Interviewer: The target is the bacterial endoribonuclease YoeB: MRLVSDRSAWDDCTHWQTTDRKVLQRINTLIDAALRDPLDGIGKPEQLKYGAAGAWSRRITEEHRLVYLVDGEDLIILQARYHY

The starting binder is a nanobody: QVQLQESGGGLVQAGGSLRLSCAASGRTFSTYSMGWYRQAPGKEREFVATIAYVGLTIYADSVKGRFTISRDNAKNTVYLQMNSLKPEDTAVYYCAALRTSGGFVISTTEEDYDYWGQGTQVTVSS

Predicted starting complex, target first:
């Protein structure tokens, strides 16, 4: 499985890398769980009703969500900051 | 072009620690994801860990909780901190680089990596 980042998610991760590395550590933990099982695991995964078809969300913090989808062998990260 | 040079390998007793380094030379290091692979004698090369420029990481299940990948972008260097070493960790460890301009942030697929180092031997004795 490959990890792919859209531009927005890349910028979100750059933000966390420079401002709060504990949040980046949480994001890495959630990505590891999503790579193992995209539909179940930590962070209260739930399917989004709007936006990209088949997208899922996991809780980073109260204010922030990891948004991703699976496309074949790719896990595509769409967002890693803010609430959608 | 990117040239990769591993260092830090050696002989260590089980339960011990080693820190591997991979120095990259090149002008566009900021667009590369970096990984570690290993190959034990008579086995296929296997994925260990990978880290994106922005700090996203993936680890092989066999090393989670024991190994930590990190990078110092200012020094163009990637590290693998190996703790709680076991005899089954004995292998030649290779550093590898993947250009993210192809749409990948990180990959666990060996064939996706563009550049490889020469390898450094890690031997864990019982």
């Amino acid at each position: 499985m490959r990890l792919v980042s859209d531009r927005s998610a890349w910028d979100d991760c750059t933000h966390w890398q420079t401002t709060d590395r504990k949040v980046l550590q949480r994001i890495n933990t959630l990505i590891d769980a999503a790579l193992r099982d995209p539909l179940d695991g930590i962070g209260k995964p739930e399917q989004l009703k709007y936006g990209a078809a088949g997208a899922w969300s996991r809780r980073i913090t109260e204010e922030h969500r990891l948004v991703y989808l699976v496309d074949g062998e790719d896990l595509i990260i769409l967002q890693a900051r803010y609430h959608y | 072009q990117v040239q990769l040079q591993e260092s830090g390998g050696g002989l260590v007793q089980a339960g011990g620690s080693l820190r591997l380094s991979c120095a990259a030379s090149g002008r566009t290091f900021s667009t590369y994801s970096m990984g570690w692979y290993r190959q034990a004698p008579g086995k296929e090369r296997e994925f260990v860990a990978t880290i994106a420029y922005v700090g996203l990481t993936i680890y092989a299940d066999s090393v989670k909780g024991r190994f930590t990948i990190s990078r110092d972008n200012a020094k163009n260097t990637v590290y693998l901190q190996m703790n709680s070493l076991k005899p089954e960790d004995t292998a030649v460890y290779y550093c590898a680089a993947l250009r993210t301009s192809g749409g990948f942030v990180i990959s666990t697929t060996e064939e996706d990596y563009d550049y490889w180092g020469q390898g450094t031997q890690v031997t864990v004795s019982s």

Where do they meet?

Designer: Numbering each chain sequentially, the binder's CDR2 loop lies against target helices carrying Trp10, Cys13, Gln17, Asn28, Ile31 and Leu35. CDR3 pairs with the target strand around Leu3, and framework Asp61 and Lys64 form salt bridges with target Arg36 and Asp32. All structures and binding effects here are computed rather than measured.

Interviewer: What does Leu56His do in CDR2?

Designer: Predicted affinity falls sharply. Leucine rests against target Leu3, Cys13 and Ile31, whereas the histidine variant cannot be placed reliably. A polar ring probably suits this greasy patch poorly.

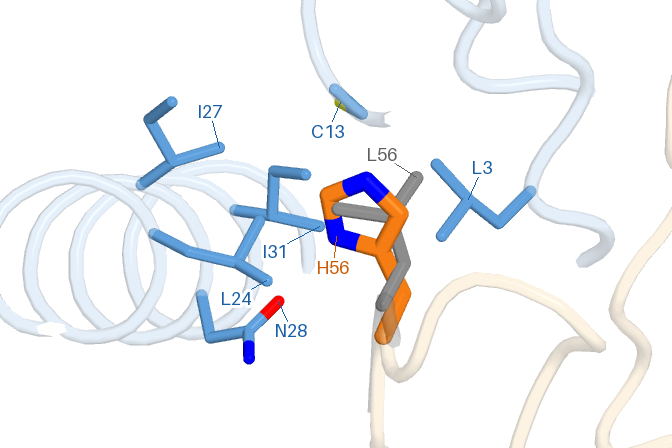
Leu56His, with the old side chain gray, the new one orange, and target residues including Leu3, Cys13 and Ile31 blue. Dashes in these pictures mark polar contacts in a single prediction; the text goes by what most predictions agree on, which may be fewer bonds.

Interviewer: And Val54Trp, in the same loop?

Designer: It underperforms badly in silico. Valine fits against target Trp10 and Cys13. Tryptophan yields no dependable pose, perhaps because it is too bulky.

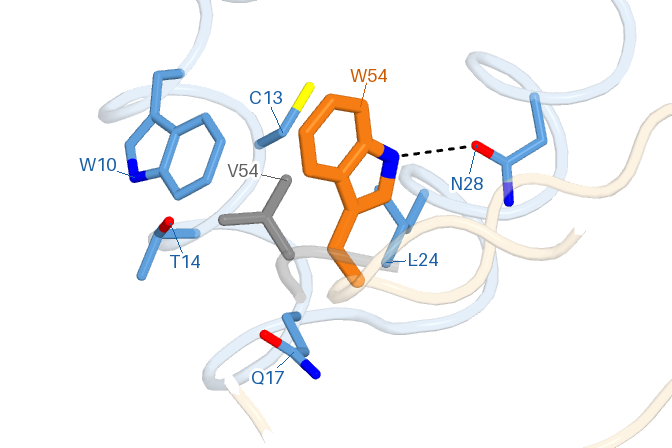
Val54Trp beside target Trp10, Cys13 and Gln17.

Interviewer: What about Val105Gln in CDR3?

Designer: Predicted binding is much weaker. Valine pairs its backbone with target Leu3 and touches Val4, Ser5 and Trp10. The variant's placement is uncertain, but glutamine may support strand pairing less well than beta-branched valine.

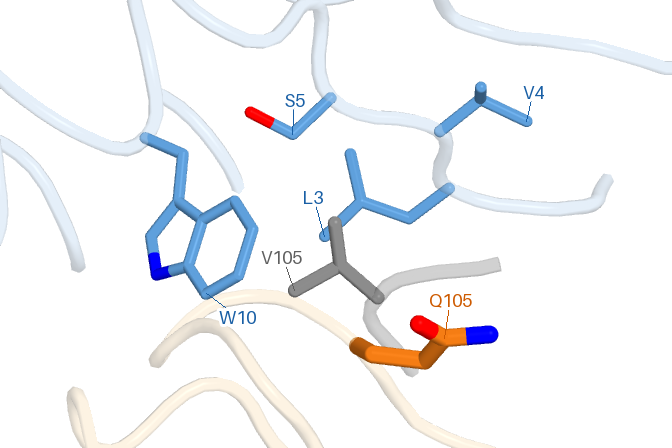
Val105Gln with target Leu3, Val4, Ser5 and Trp10.

Interviewer: How does Ile58Trp fare in CDR2?

Designer: It gives a predicted loss. Isoleucine leans on target Leu35, where a broad ring may not fit, though no trustworthy structure emerges to show this.

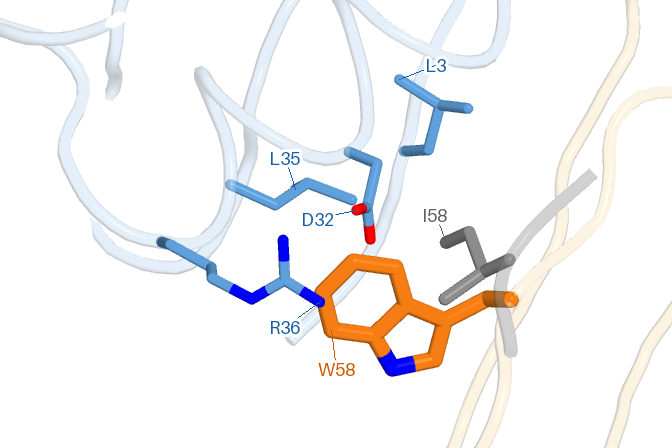
Ile58Trp near target Leu3, Leu35 and Arg36.

Interviewer: And Phe104His in CDR3?

Designer: The modelled interface deteriorates severely. Phenylalanine lies against target Arg2, while histidine's contacts are unresolved. Losing hydrophobic surface is a plausible cause.

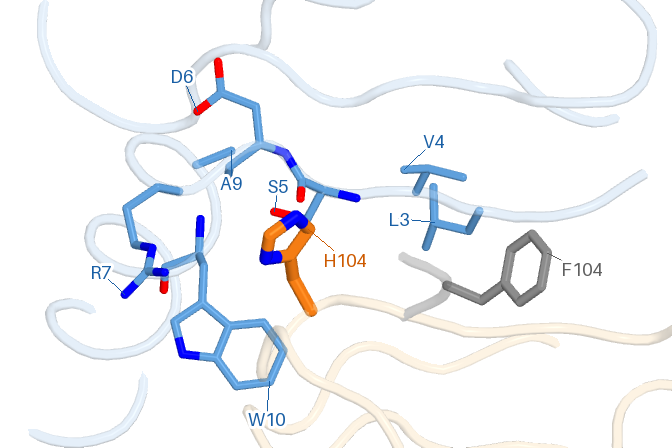
Phe104His, overlaid on the earlier design's pose, near target Leu3, Ser5 and Trp10.

Interviewer: What of Val54Tyr + Thr57Glu + Ile106Val, across both loops?

Designer: A large predicted loss follows, with no settled pose. Originally, binder Val54 touches target Trp10 and Cys13, the Thr57 backbone bonds to target Asn28, and Ile106 pairs with target Leu3. Added bulk, new charge or reduced packing could each contribute.

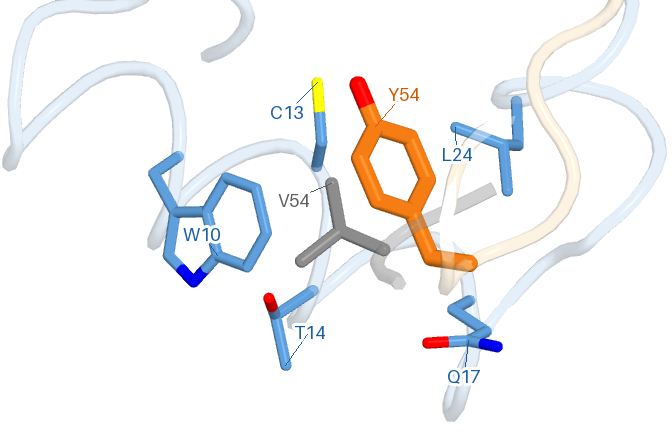
Val54Tyr beside target Trp10, Cys13 and Thr14.

Interviewer: And Leu56His + Phe104Tyr + Thr108Val?

Designer: Predicted affinity drops steeply, and the arrangement is uncertain. Leu56His is already harmful alone, so the others cannot be judged. In CDR3, valine also lacks the hydroxyl that Thr108 offers the backbone of target Met1.

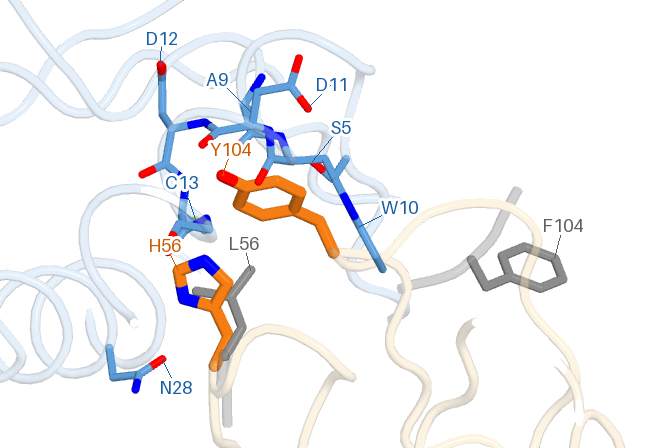
Phe104Tyr and Leu56His, overlaid on the earlier design's pose, near target Trp10, Cys13 and Asn28.

Interviewer: What happens with Tyr53His + Gly55Val + Val105Tyr?

Designer: The variant underperforms heavily in silico and has no reliable placement. The original residues make backbone hydrogen bonds to target Gln17, Asn28 and Leu3, respectively. Replacing flexible glycine might strain CDR2, but no substitution is isolated.

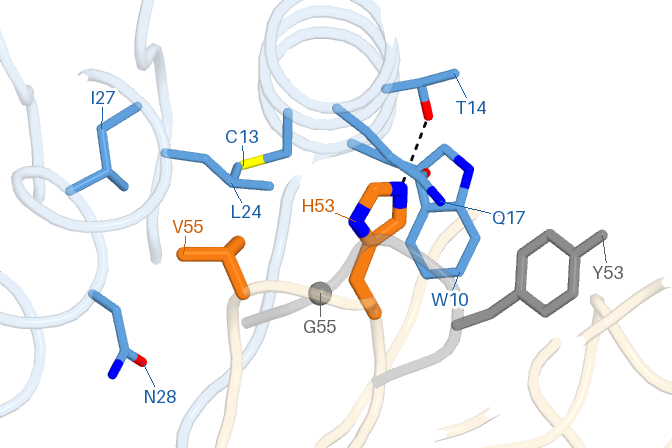
Gly55Val and Tyr53His near target Trp10, Gln17 and Asn28.

Interviewer: And Tyr53Asn in CDR2?

Designer: Predicted affinity rises sharply, making this the running best. Asparagine only grazes target Trp10 and Gln17, and the backbone bond to Gln17 passes to binder Val54. Binder Leu56 trades target Leu3 and Cys13 for Leu24 and Asn28, while binder Gly55 loses its bond to Asn28. The gain may come from the loop resettling.

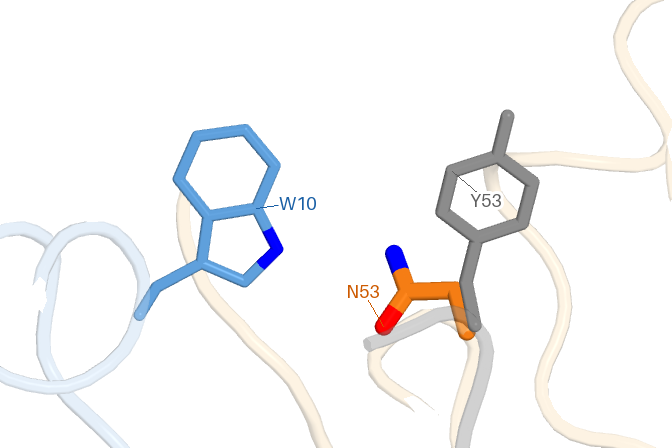
Tyr53Asn beside target Trp10.

Interviewer: With Asn53 carried forward, what does Val54Phe do?

Designer: Predicted binding is far weaker. Valine touches target Trp10 and Cys13 and now bonds to Gln17, while phenylalanine leaves the pose undetermined. Every aromatic tried here accompanies a loss, suggesting limited room.

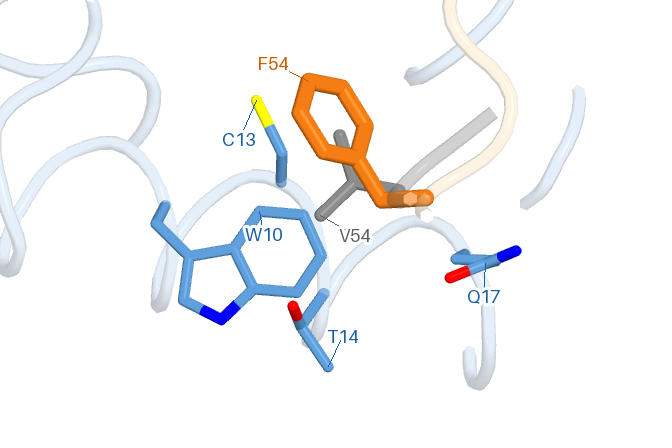
Val54Phe with target Trp10, Cys13, Thr14 and Gln17.

Interviewer: And Ile106Tyr in CDR3?

Designer: The modelled interface deteriorates greatly. Isoleucine meets target Leu3 through both backbone and side chain. Tyrosine gives no credible pose, and may be too large or polar for that spot.

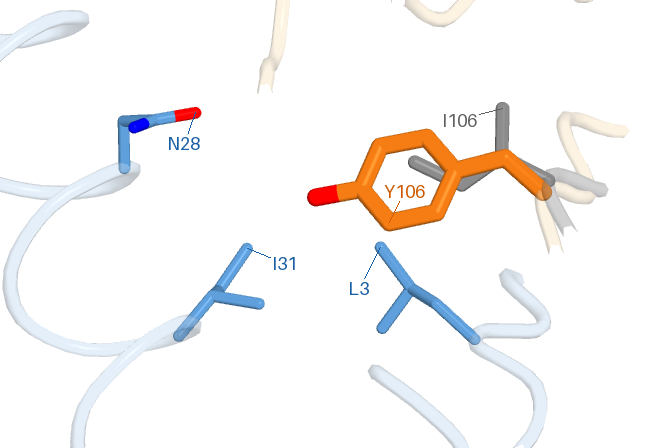
Ile106Tyr near target Leu3, Asn28 and Ile31.

Interviewer: How about Gly103Ile + Val105Trp + Ser107Ala, all in CDR3?

Designer: That is a large predicted loss. In the running best, Gly103 skims target Ser5, Asp6 and Trp10, Val105 touches target Val4, and Ser107 bonds to target Met1 and contacts Arg2. Crowding or the missing hydroxyl could matter, but the new geometry is unclear.

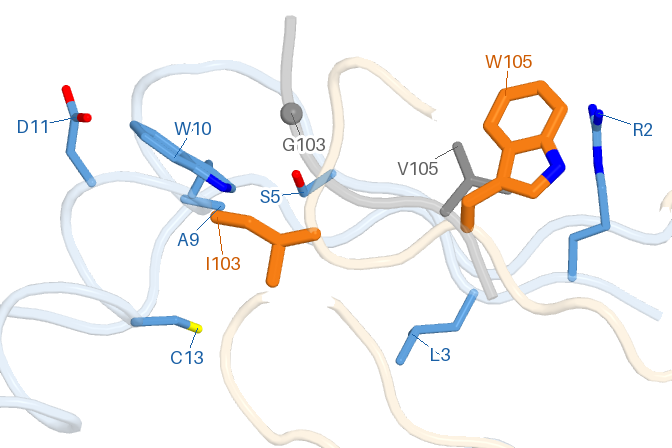
Val105Trp and Gly103Ile, overlaid on the earlier design's pose, near target Leu3, Ser5 and Trp10.

Interviewer: And Leu56Gln + Thr57Ser + Ile106Asn?

Designer: Predicted affinity falls a long way, without a dependable structure. Leu56 covers target Leu24, Asn28 and Ile31, Thr57 bonds to that asparagine, and Ile106 meets target Leu3. Burying polar amides in place of hydrocarbons is probably costly, though serine may contribute too.

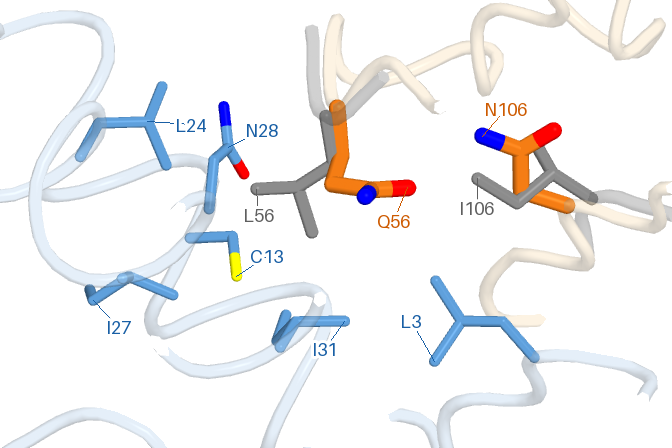
Leu56Gln and Ile106Asn near target Leu3, Leu24 and Ile31.

Interviewer: What does Ile106Leu do?

Designer: It outperforms in silico and joins Asn53 in the running best. Leucine keeps the backbone pairing and packing with target Leu3, while binder Thr108 stops resting on target Met1. The contacts do not explain the gain, though leucine's branching may fit better.

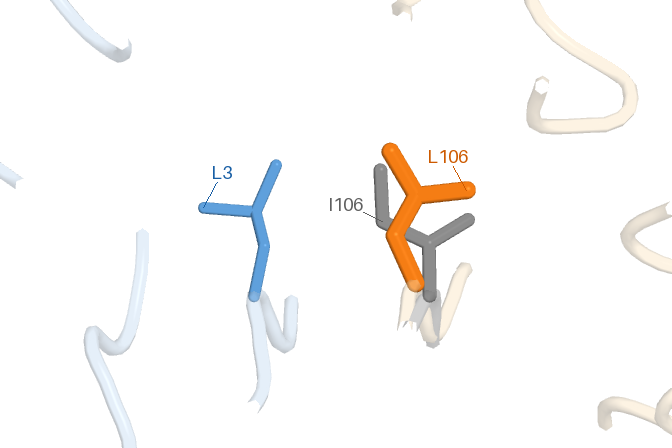
Ile106Leu beside target Leu3.

Interviewer: And Asn53Tyr + Leu56Ile + Glu111Lys?

Designer: Predicted binding is stronger, and all three enter the running best. Restored Tyr53 lies against target Trp10 and bonds through its backbone to Gln17. Ile56 retains target Leu24, Asn28 and Ile31 and adds Cys13, while binder Ile58 reaches target Leu3. CDR3 position 111 has no persistent contact before or after. Credit cannot be divided, but tyrosine's return suggests its value depends on its neighbours.

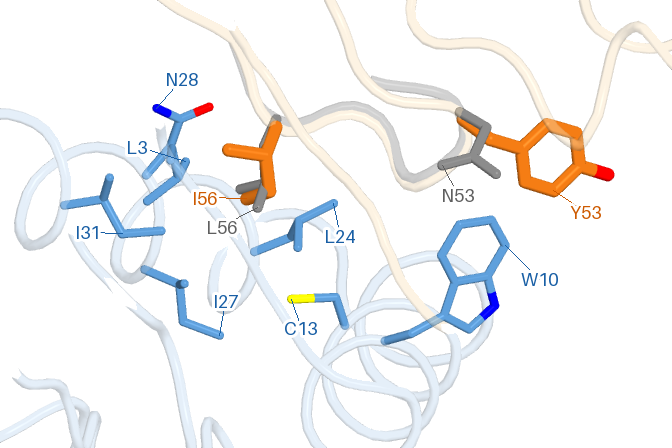
Leu56Ile and Asn53Tyr near target Trp10, Cys13, Leu24 and Ile31.

Interviewer: What about Phe104Leu on that background?

Designer: Predicted affinity falls. By now phenylalanine nestles against target Leu3, Ser5 and Trp10, with backbone bonds to Ser5, whereas leucine touches Arg2 instead. The pairing shifts: binder Gly103 and Val105 bond to target Ser5 and Leu3, and binder Gly102 releases target Arg7. The ring may help hold the strand in register.

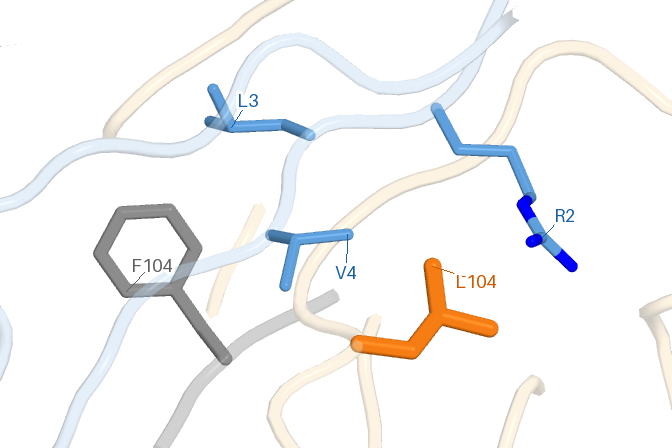
Phe104Leu, with the old binder overlaid on the new pose, near target Arg2, Leu3 and Val4.

Interviewer: And Phe104Tyr?

Designer: The modelled interface deteriorates sharply. Tyrosine keeps backbone pairing with target Ser5 and contact with Trp10, but leans on Arg7 instead of Leu3. Binder Ile56, Ile58 and Gly102 lose contacts with target Cys13, Leu3 and Arg7, respectively. The hydroxyl probably displaces the ring from its hydrophobic seat.

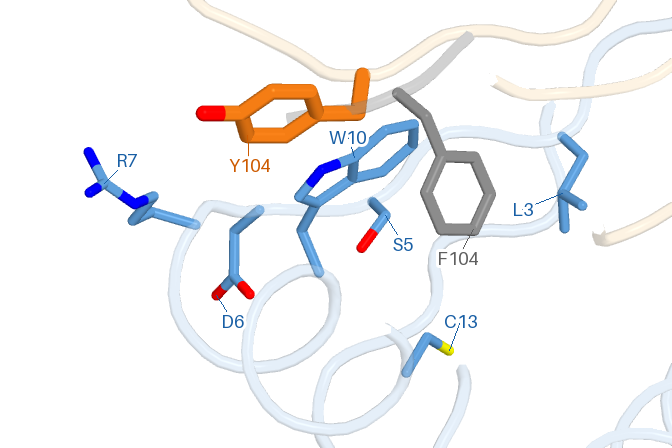
Phe104Tyr with target Leu3, Ser5, Arg7 and Trp10.

Interviewer: Which design is best overall?

Designer: The one carrying Leu56Ile + Ile106Leu + Glu111Lys, whose predicted binding is far stronger than the starting nanobody's: QVQLQESGGGLVQAGGSLRLSCAASGRTFSTYSMGWYRQAPGKEREFVATIAYVGITIYADSVKGRFTISRDNAKNTVYLQMNSLKPEDTAVYYCAALRTSGGFVLSTTEKDYDYWGQGTQVTVSS

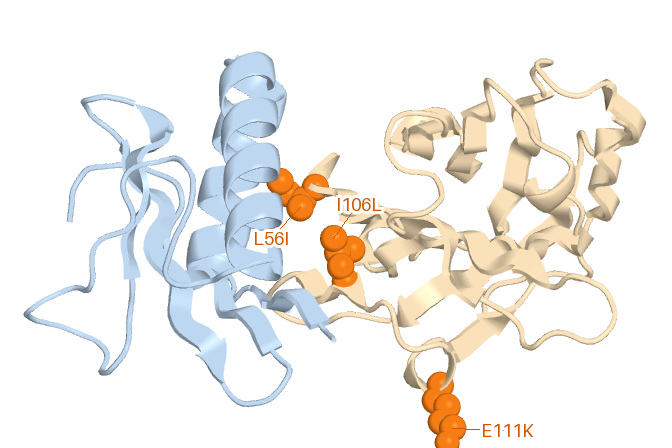
The final complex, with the target pale blue, the binder pale orange and side chains differing from the start as orange spheres.

Interviewer: What does this target want from a binder?

Designer: The predictions favor a CDR3 that follows the target's N-terminal strand, with Gly102, Phe104, Leu106 and Thr108 pairing backbones with target Arg7, Ser5, Leu3 and Met1. They prefer phenylalanine at 104 against target Leu3 and Trp10, valine at 105 and leucine at 106.

Against the helices, they favor aliphatic side chains in CDR2, namely Val54, Ile56 and Ile58, with Thr57 hydrogen bonding to target Asn28. Binder position 53 can take asparagine or tyrosine, depending on context, and Lys111 has no demonstrated role.

They disfavor large aromatics at 54, 58 and 106, polar replacements at 56 and 105, and even a close relative of phenylalanine at 104.